The target was an IclR family transcriptional regulator domain-containing protein from Pseudomonadaceae.

Target sequence: TVSLPCRDRLSMIHVDSSRPPEVASLRMEPGLRLPLATSAAGRAYLAATPKIERDHLLREVAKKVGDEWPALEKSLEDSFREYEAFGFCLSLGEWDRNVNGAGVPLRLADGSIMALTCGAPSFQLSSEKLESSLAHQLVMLARDLESLGV

Starting minibinder sequence: SKKEKLKKKALKKAKKKSKEALKEYKKKSKKFSKKIFKKLLKVLEKLAEEMVDILFDDGDPAGFFYVVIQ

Co-folded model of the target and the binder:
Amino acid sequence: TVSLPCRDRLSMIHVDSSRPPEVASLRMEPGLRLPLATSAAGRAYLAATPKIERDHLLREVAKKVGDEWPALEKSLEDSFREYEAFGFCLSLGEWDRNVNGAGVPLRLADGSIMALTCGAPSFQLSSEKLESSLAHQLVMLARDLESLGV
Amino acid sequence: SKKEKLKKKALKKAKKKSKEALKEYKKKSKKFSKKIFKKLLKVLEKLAEEMVDILFDDGDPAGFFYVVIQ
Repeated sequence: TVSLPCRDRLSMIHVDSSRPPEVASLRMEPGLRLPLATSAAGRAYLAATPKIERDHLLREVAKKVGDEWPALEKSLEDSFREYEAFGFCLSLGEWDRNVNGAGVPLRLADGSIMALTCGAPSFQLSSEKLESSLAHQLVMLARDLESLGV
Repeated sequence: SKKEKLKKKALKKAKKKSKEALKEYKKKSKKFSKKIFKKLLKVLEKLAEEMVDILFDDGDPAGFFYVVIQ
């Protein structure tokens, strides 16, 4: 699995709001490495990365996944179109079958690119809820944060 | 109500965990100035508020959510 260049700085915030189902066994802990091509965070990073570098990374992903690349490539193209249109990337059961999530890039003042993401069990956070409200709020929060000079 | 109490607990827990996770990342990253830490924490707390509202608006208290900085 191709990893993000900045994964050593990855943080996960896991919050149990009530009695968690089986999904709690997936543990979202600080330091968890997220796949570049299938996670919302990875897709947001790729979407914000200059095309030359992105193409390099995607060639490495293609080598790693082999026969699965045509389907993954199509999903990535859909996600990049989403980013172009709305400013966010989605991962709908594509990283973990039981998780839907959205991500947006954060361009830091030092030129590095990080990702701000959120997600929840797919039975609680449908693609419709994610697309209609939460993903757009994530875009707004990321824009606010960047405007404050992080 | 019982639902509102659970929602408040979830929000309090989410804010606490957001702060803890960000502090842990700050220790490892060294990219986090004090100013950046404060701004990121406020954003994570606001996101936690939005996530709790969305997840509990359907009246189902079960679930979790996460926020990632990488």

All structures and outcomes below were computed, so each verdict reflects a predicted interface and not a measured affinity.

The first candidate carried Q70N at the end of the binder's C-terminal strand, where Q70 lay against target L4, L10 and A41. The change raised predicted affinity, and this design became the parent sequence. N70 formed a backbone hydrogen bond with target D8 and touched M114. Contacts also shifted further up the strand, so the shorter amide may have let the whole segment settle differently.

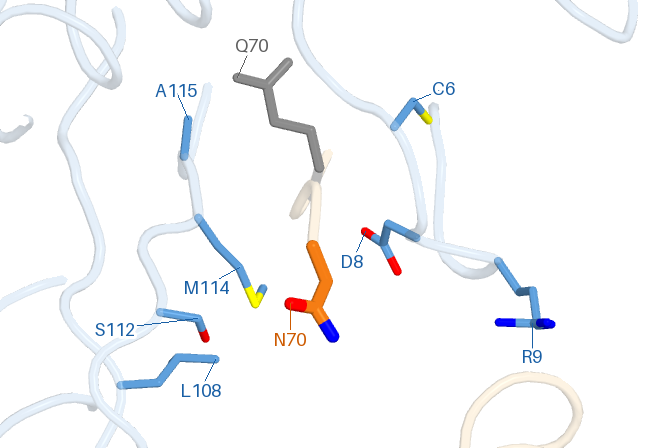
Q70N near target D8, R9 and M114, with the old side chain in gray, the new one in orange and target residues in blue. Each close-up shows one of several predicted models, with close polar atoms joined by dashes; only those that persist from model to model count as bonds in the text.

The next candidate combined I54V and F65D. I54, in the second helix, touched target K129 and L134, while F65, in the loop before the strand, sat among target L26, M28, W95, V99 and C118. The target was predicted to be bound far worse than by the parent sequence. No reliable pose emerged. Placing a carboxylate in a hydrophobic pocket was the likelier cause, although the changes were not separated.

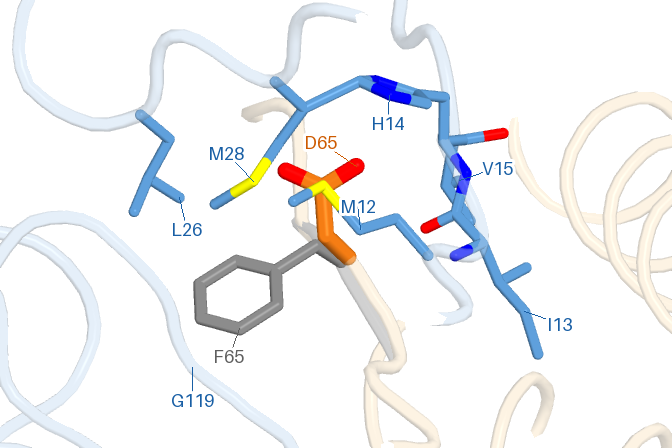
F65D with target M12, H14, L26, M28 and G119.

V43L and G63N were tested together. V43, in the second helix, rested on target L141 and L145, and loop residue G63 grazed target V15, D16 and S17. The modelled association seemed to deteriorate. The pose moved, L43 kept only L141, and N63 found no stable partner. Either the longer leucine or the loss of glycine's flexibility could have been responsible.

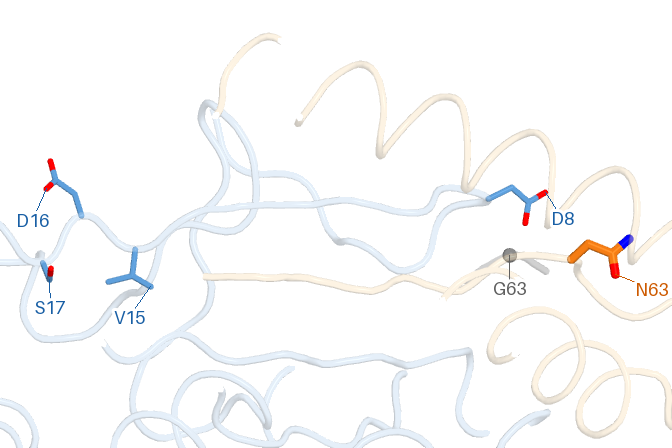
G63N with target V15, D16 and S17.

L55G removed a second-helix side chain that lay against target A120, Q124 and L125. The computed binding call was a large loss. The binder could not be placed reliably, probably because glycine both emptied a hydrophobic contact and weakened the helix.

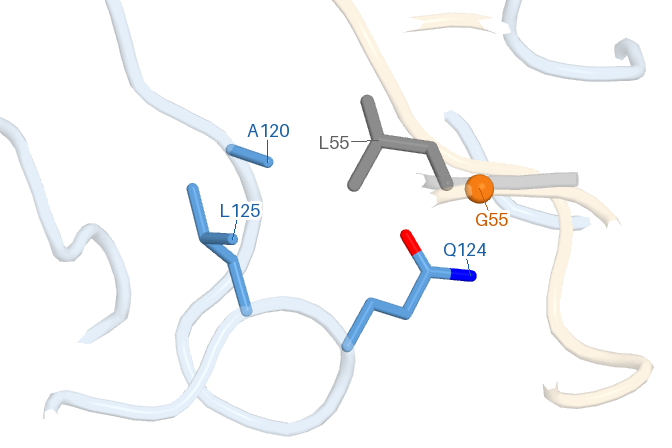
L55G with target A120, Q124 and L125.

K46P altered the middle of the same helix, where the lysine leaned on target L141. The complex showed severely impaired binding in the prediction, with no dependable pose. Proline cannot donate a backbone hydrogen bond and likely disrupted this target-facing helix.

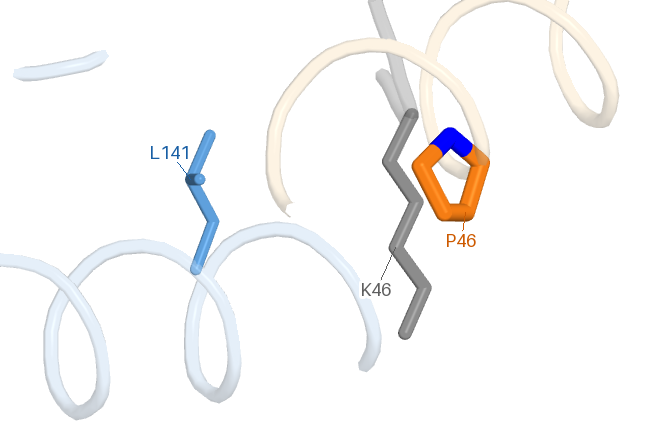
K46P beside target L141.

Another candidate paired K13A with I36L. K13, in the first helix, brushed target V15 and D16, and I36, early in the second, touched target V150. This binder was predicted to perform about like the parent sequence, which was retained. A13 had no stable contact, while L36 still reached V150. The lysine's light contacts were apparently dispensable in this pose.

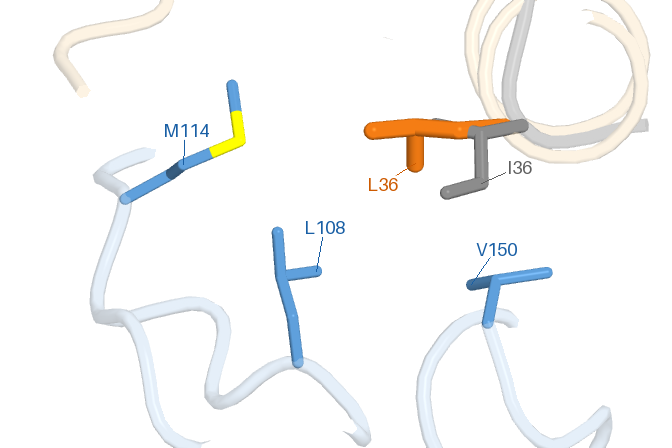
I36L with target L108, M114 and V150, with the old binder superposed on the new pose.

P61S changed a loop proline whose backbone hydrogen-bonded to target S17. It lowered predicted affinity. S61 only skimmed target S17, S18 and Q124, and nearby backbone pairing rearranged, with binder G63 replacing F64 opposite target V15. Proline's rigidity may have held the loop in a more favorable shape.

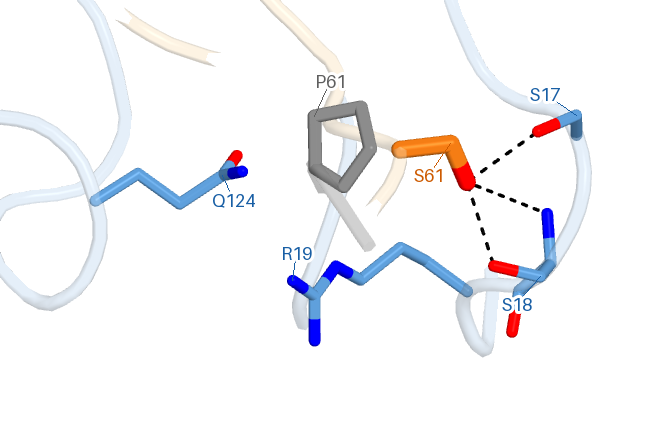
P61S with target S17, S18, R19 and Q124.

F65Y added a hydroxyl to the ring lodged among target L26, M28, W95 and C118. The target was expected to be bound about as well as before, and the parent sequence stayed. Y65 kept those neighbors and the backbone bond to target G119. The pocket seemed to accept either aromatic ring, with no evident benefit from the hydroxyl.

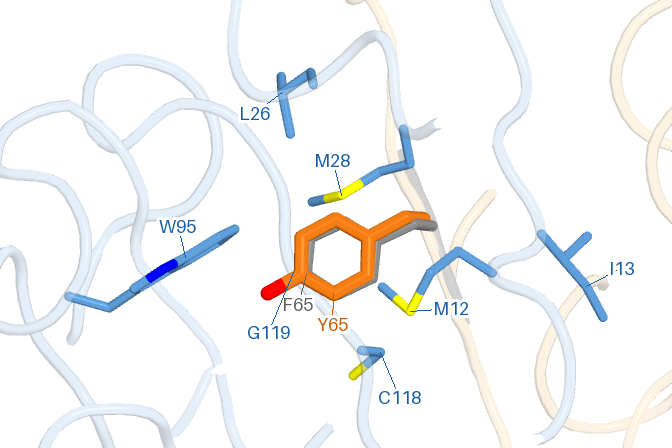
F65Y with target M12, L26, M28, W95, C118 and G119.

I36L was then tested alone, at the position touching target V150. The predicted association seemed to hold, and the change was not adopted. L36 made the same contact, suggesting that side-chain branching mattered little beside the target's C-terminus.

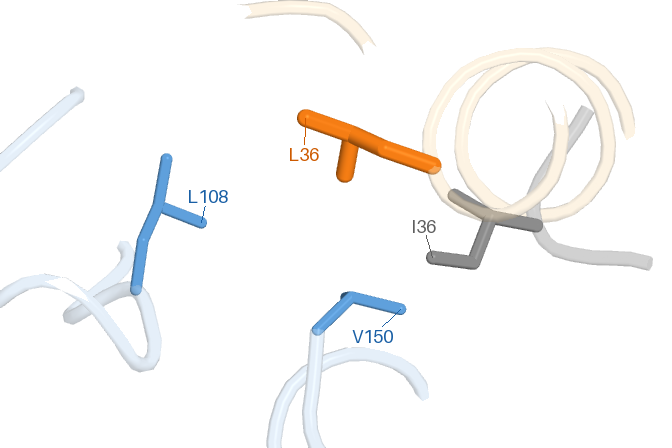
I36L with target L108 and V150.

L22R replaced a first-helix leucine that had no consistent contact with the target. The modelled binding call was a heavy loss, and no trustworthy pose was found. Interface contacts did not explain this, though the leucine may have supported the binder's own fold.

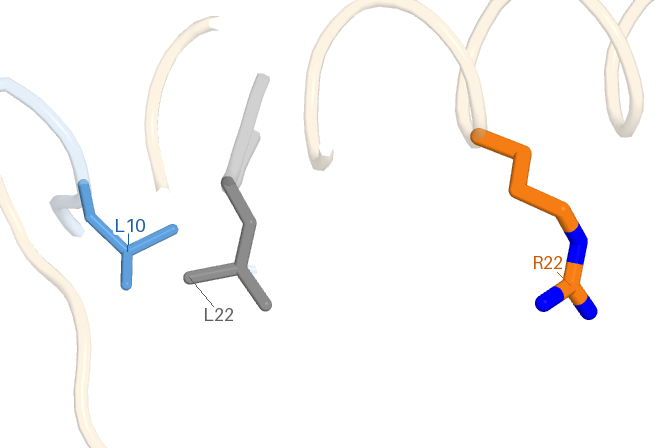
L22R near target L10, with the variant superposed on the earlier design's pose.

L44W and M51Y put aromatic rings on the second helix, where L44 grazed target I13 and M51 lay against target C118 and L134. The computed complex showed greatly impaired binding. It lacked a settled pose, plausibly because one or both rings were too bulky for the space between helix and target.

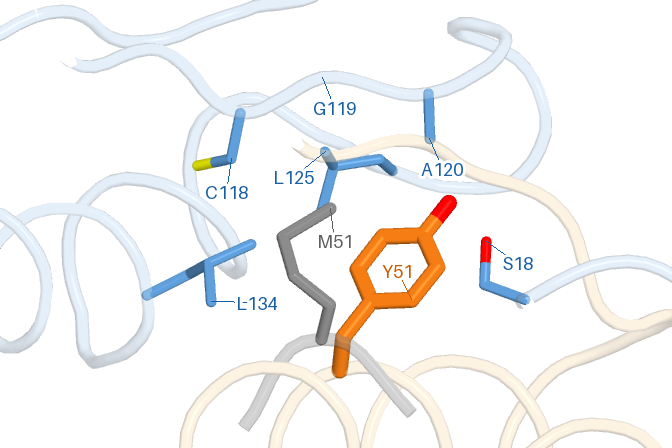
M51Y with target C118, G119, A120 and L134.

A62P changed a loop alanine that touched target P121 and F123 and hydrogen-bonded through its backbone to Q124. The binder bearing it outperformed the parent sequence in the prediction and replaced it. P62 itself made only light contact, but the pose shifted, bringing binder A14 onto target I13, Y25 onto R7 and L47 onto L116. A stiffer loop may have favored this seating of the helices.

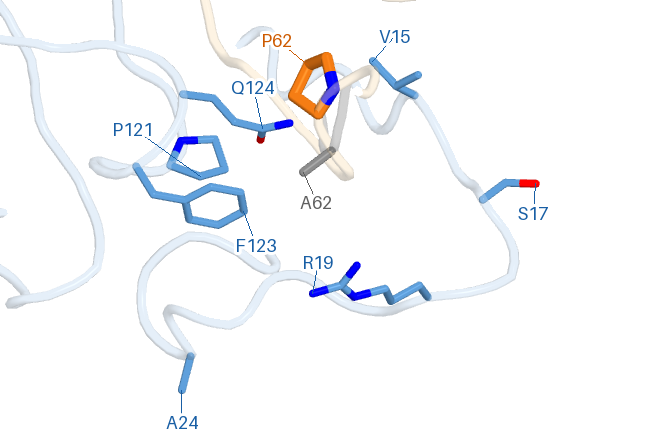
A62P with target V15, P121, F123 and Q124.

K17E and A21S both lay in the first helix, where K17 contacted target I13 and A21 brushed target S11. Together they raised predicted affinity, and both were carried forward. E17 hydrogen-bonded to target S11, whereas S21 had no stable partner. A carboxylate suits a serine hydroxyl and might also steady this lysine-rich helix, but neither change was tested alone.

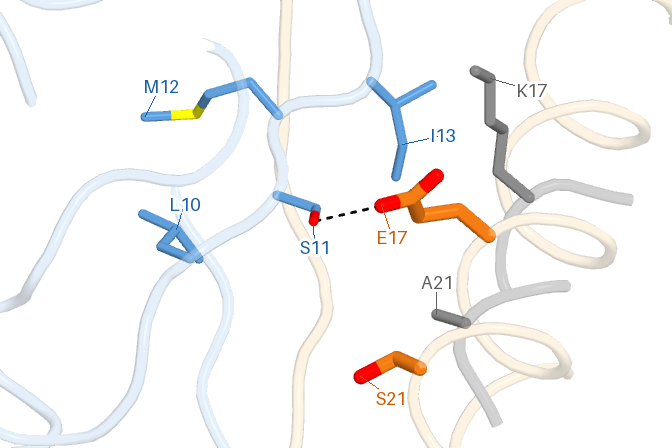
K17E and A21S with target L10, S11, M12 and I13.

I36T and V68S made two positions polar. I36 touched target V150, and strand residue V68 touched target L10 while pairing with the backbone of T117. The target was predicted to be bound better, and the pair entered the parent sequence. T36 kept its contact, and S68 kept the pairing but left L10. New hydrogen bonds from binder E50 to target Q137 and from binder N70 to the target R9 backbone may have contributed, though neither change could be credited individually.

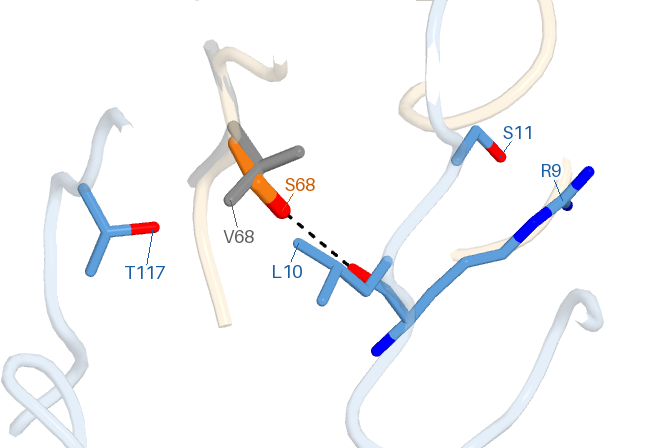
V68S with target R9, L10, S11 and T117.

M51W enlarged the second-helix residue lying on target C118, G119 and L134. The modelled association seemed to deteriorate sharply. W51 kept these contacts and added target A120, but binder A14 and E17 lost target I13, and the bond from binder E50 to target Q137 disappeared. The rigid indole probably crowded a site suited to flexible methionine, consistent with the earlier candidate containing M51Y.

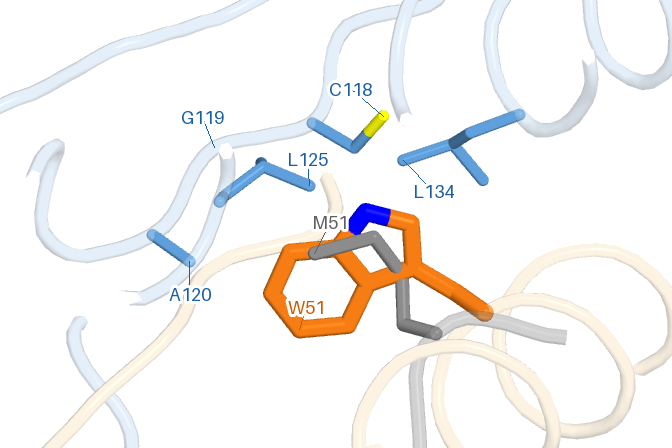
M51W with target C118, G119, A120, L125 and L134.

P62A and S68A came next. P62 lightly touched target V15, P121 and Q124, and S68 paired with the target T117 backbone. The predicted binding call was a large loss. A62 regained its bond to Q124 and A68 stayed paired, but the pose shifted and binder K13 and E17 left target I13. Undoing the earlier proline substitution was a plausible cause, although loss of the serine hydroxyl may also have mattered.

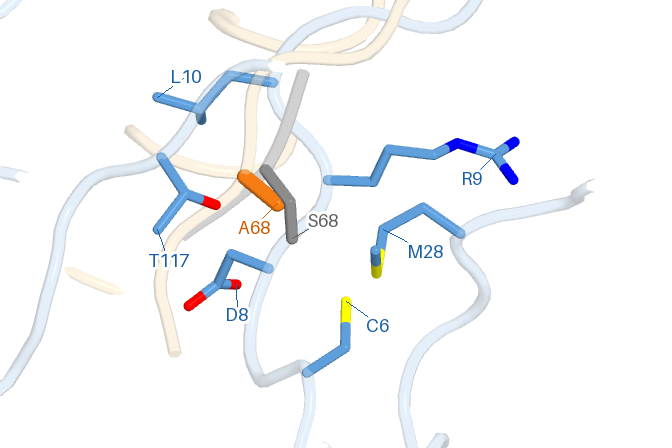
S68A with target R9, L10, M28 and T117.

Y25F removed the hydroxyl from a first-helix ring resting on target M114. The modelled complex showed essentially unchanged binding, so the parent sequence was kept. F25 retained M114 and also reached target R7, suggesting that the hydroxyl was not needed.

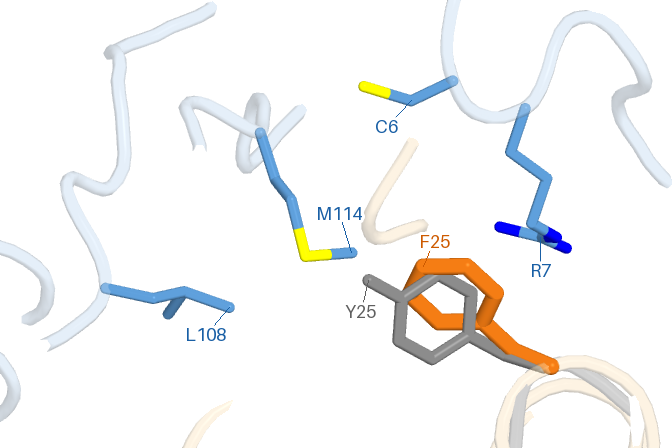
Y25F with target C6, R7, L108 and M114.

E20D was combined with F56M. E20, in the first helix, had no lasting target contact, while F56, at the end of the second, lay on target V15. This binder was predicted to underperform the parent sequence by a wide margin. Neither new residue engaged the target, and binder G63 lost its backbone pairing with V15. The ring may have braced this region, but aspartate's poor helix propensity was another possible cause.

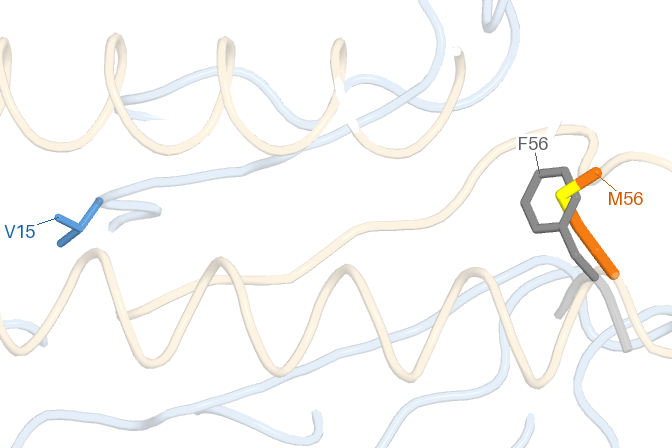
F56M beside target V15.

A further candidate combined Y25F, K35R, E50L and I69V. Y25 touched target M114, K35 in the second helix had no steady partner, E50 hydrogen-bonded to target Q137, and strand residue I69 contacted target L106, M114 and L116. The set raised predicted affinity and was adopted. F25 spread onto target C6 and R7, R35 remained free, and L50 lay against Q137 without the hydrogen bond. V69 left L116 but gained a backbone bond to R7. Since Y25F alone had been neutral, the gain probably involved the other changes, perhaps through a closer strand fit or leucine's support of the helix.

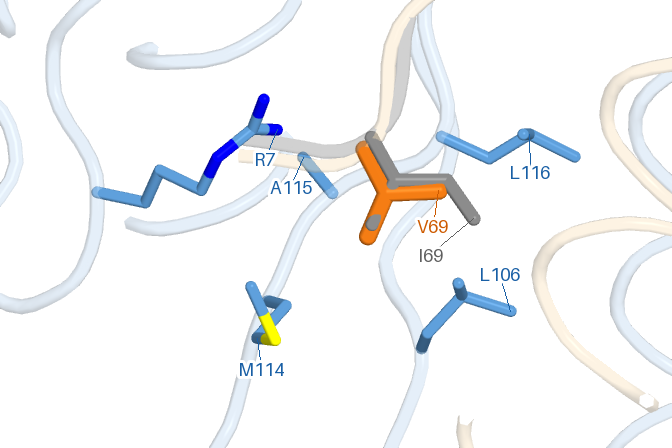
I69V with target R7, L106, M114, A115 and L116.

That candidate was the best overall, with a confidently modelled interface and far better predicted binding than the starting design.

Final sequence: SKKEKLKKKALKKAKKESKESLKEFKKKSKKFSKRTFKKLLKVLEKLAELMVDILFDDGDPPGFFYVSVN

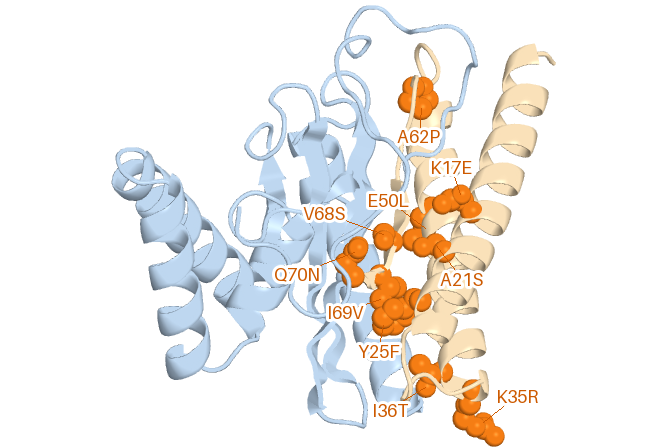
The final complex, with the target in pale blue, the binder in pale orange and side chains that differ from the start as orange spheres.

For this target, the predictions favored a binder whose C-terminal loop and strand paired with the target backbone on both sides, at I13 and V15 and at A115, T117 and G119. Aromatic side chains at binder positions 64 to 66 covered the hydrophobic surface around target M12, L26, W95 and V99. Compact residues at 68 to 70 and prolines at 61 and 62 accompanied the best models.

The second helix carried much of the remaining interface through aliphatic side chains. Binder V43, L47, M51, I54 and L55 covered target L116, C118, L125, L134, L138, L141 and L145, with F56 on target V15 and neighboring D58 forming a salt bridge with target K129. On the first helix, the favored design offered a hydrogen-bond acceptor at 17 for target S11 and an aromatic ring at 25 for target M114. Position 36 tolerated isoleucine, leucine or threonine.

The predictions argued against proline at 46, glycine at 55, serine at 61, arginine at 22 and large rings at 51. Charge at 65, asparagine at 63 and loss of the ring at 56 also appeared unfavorable, though each was seen only alongside another change.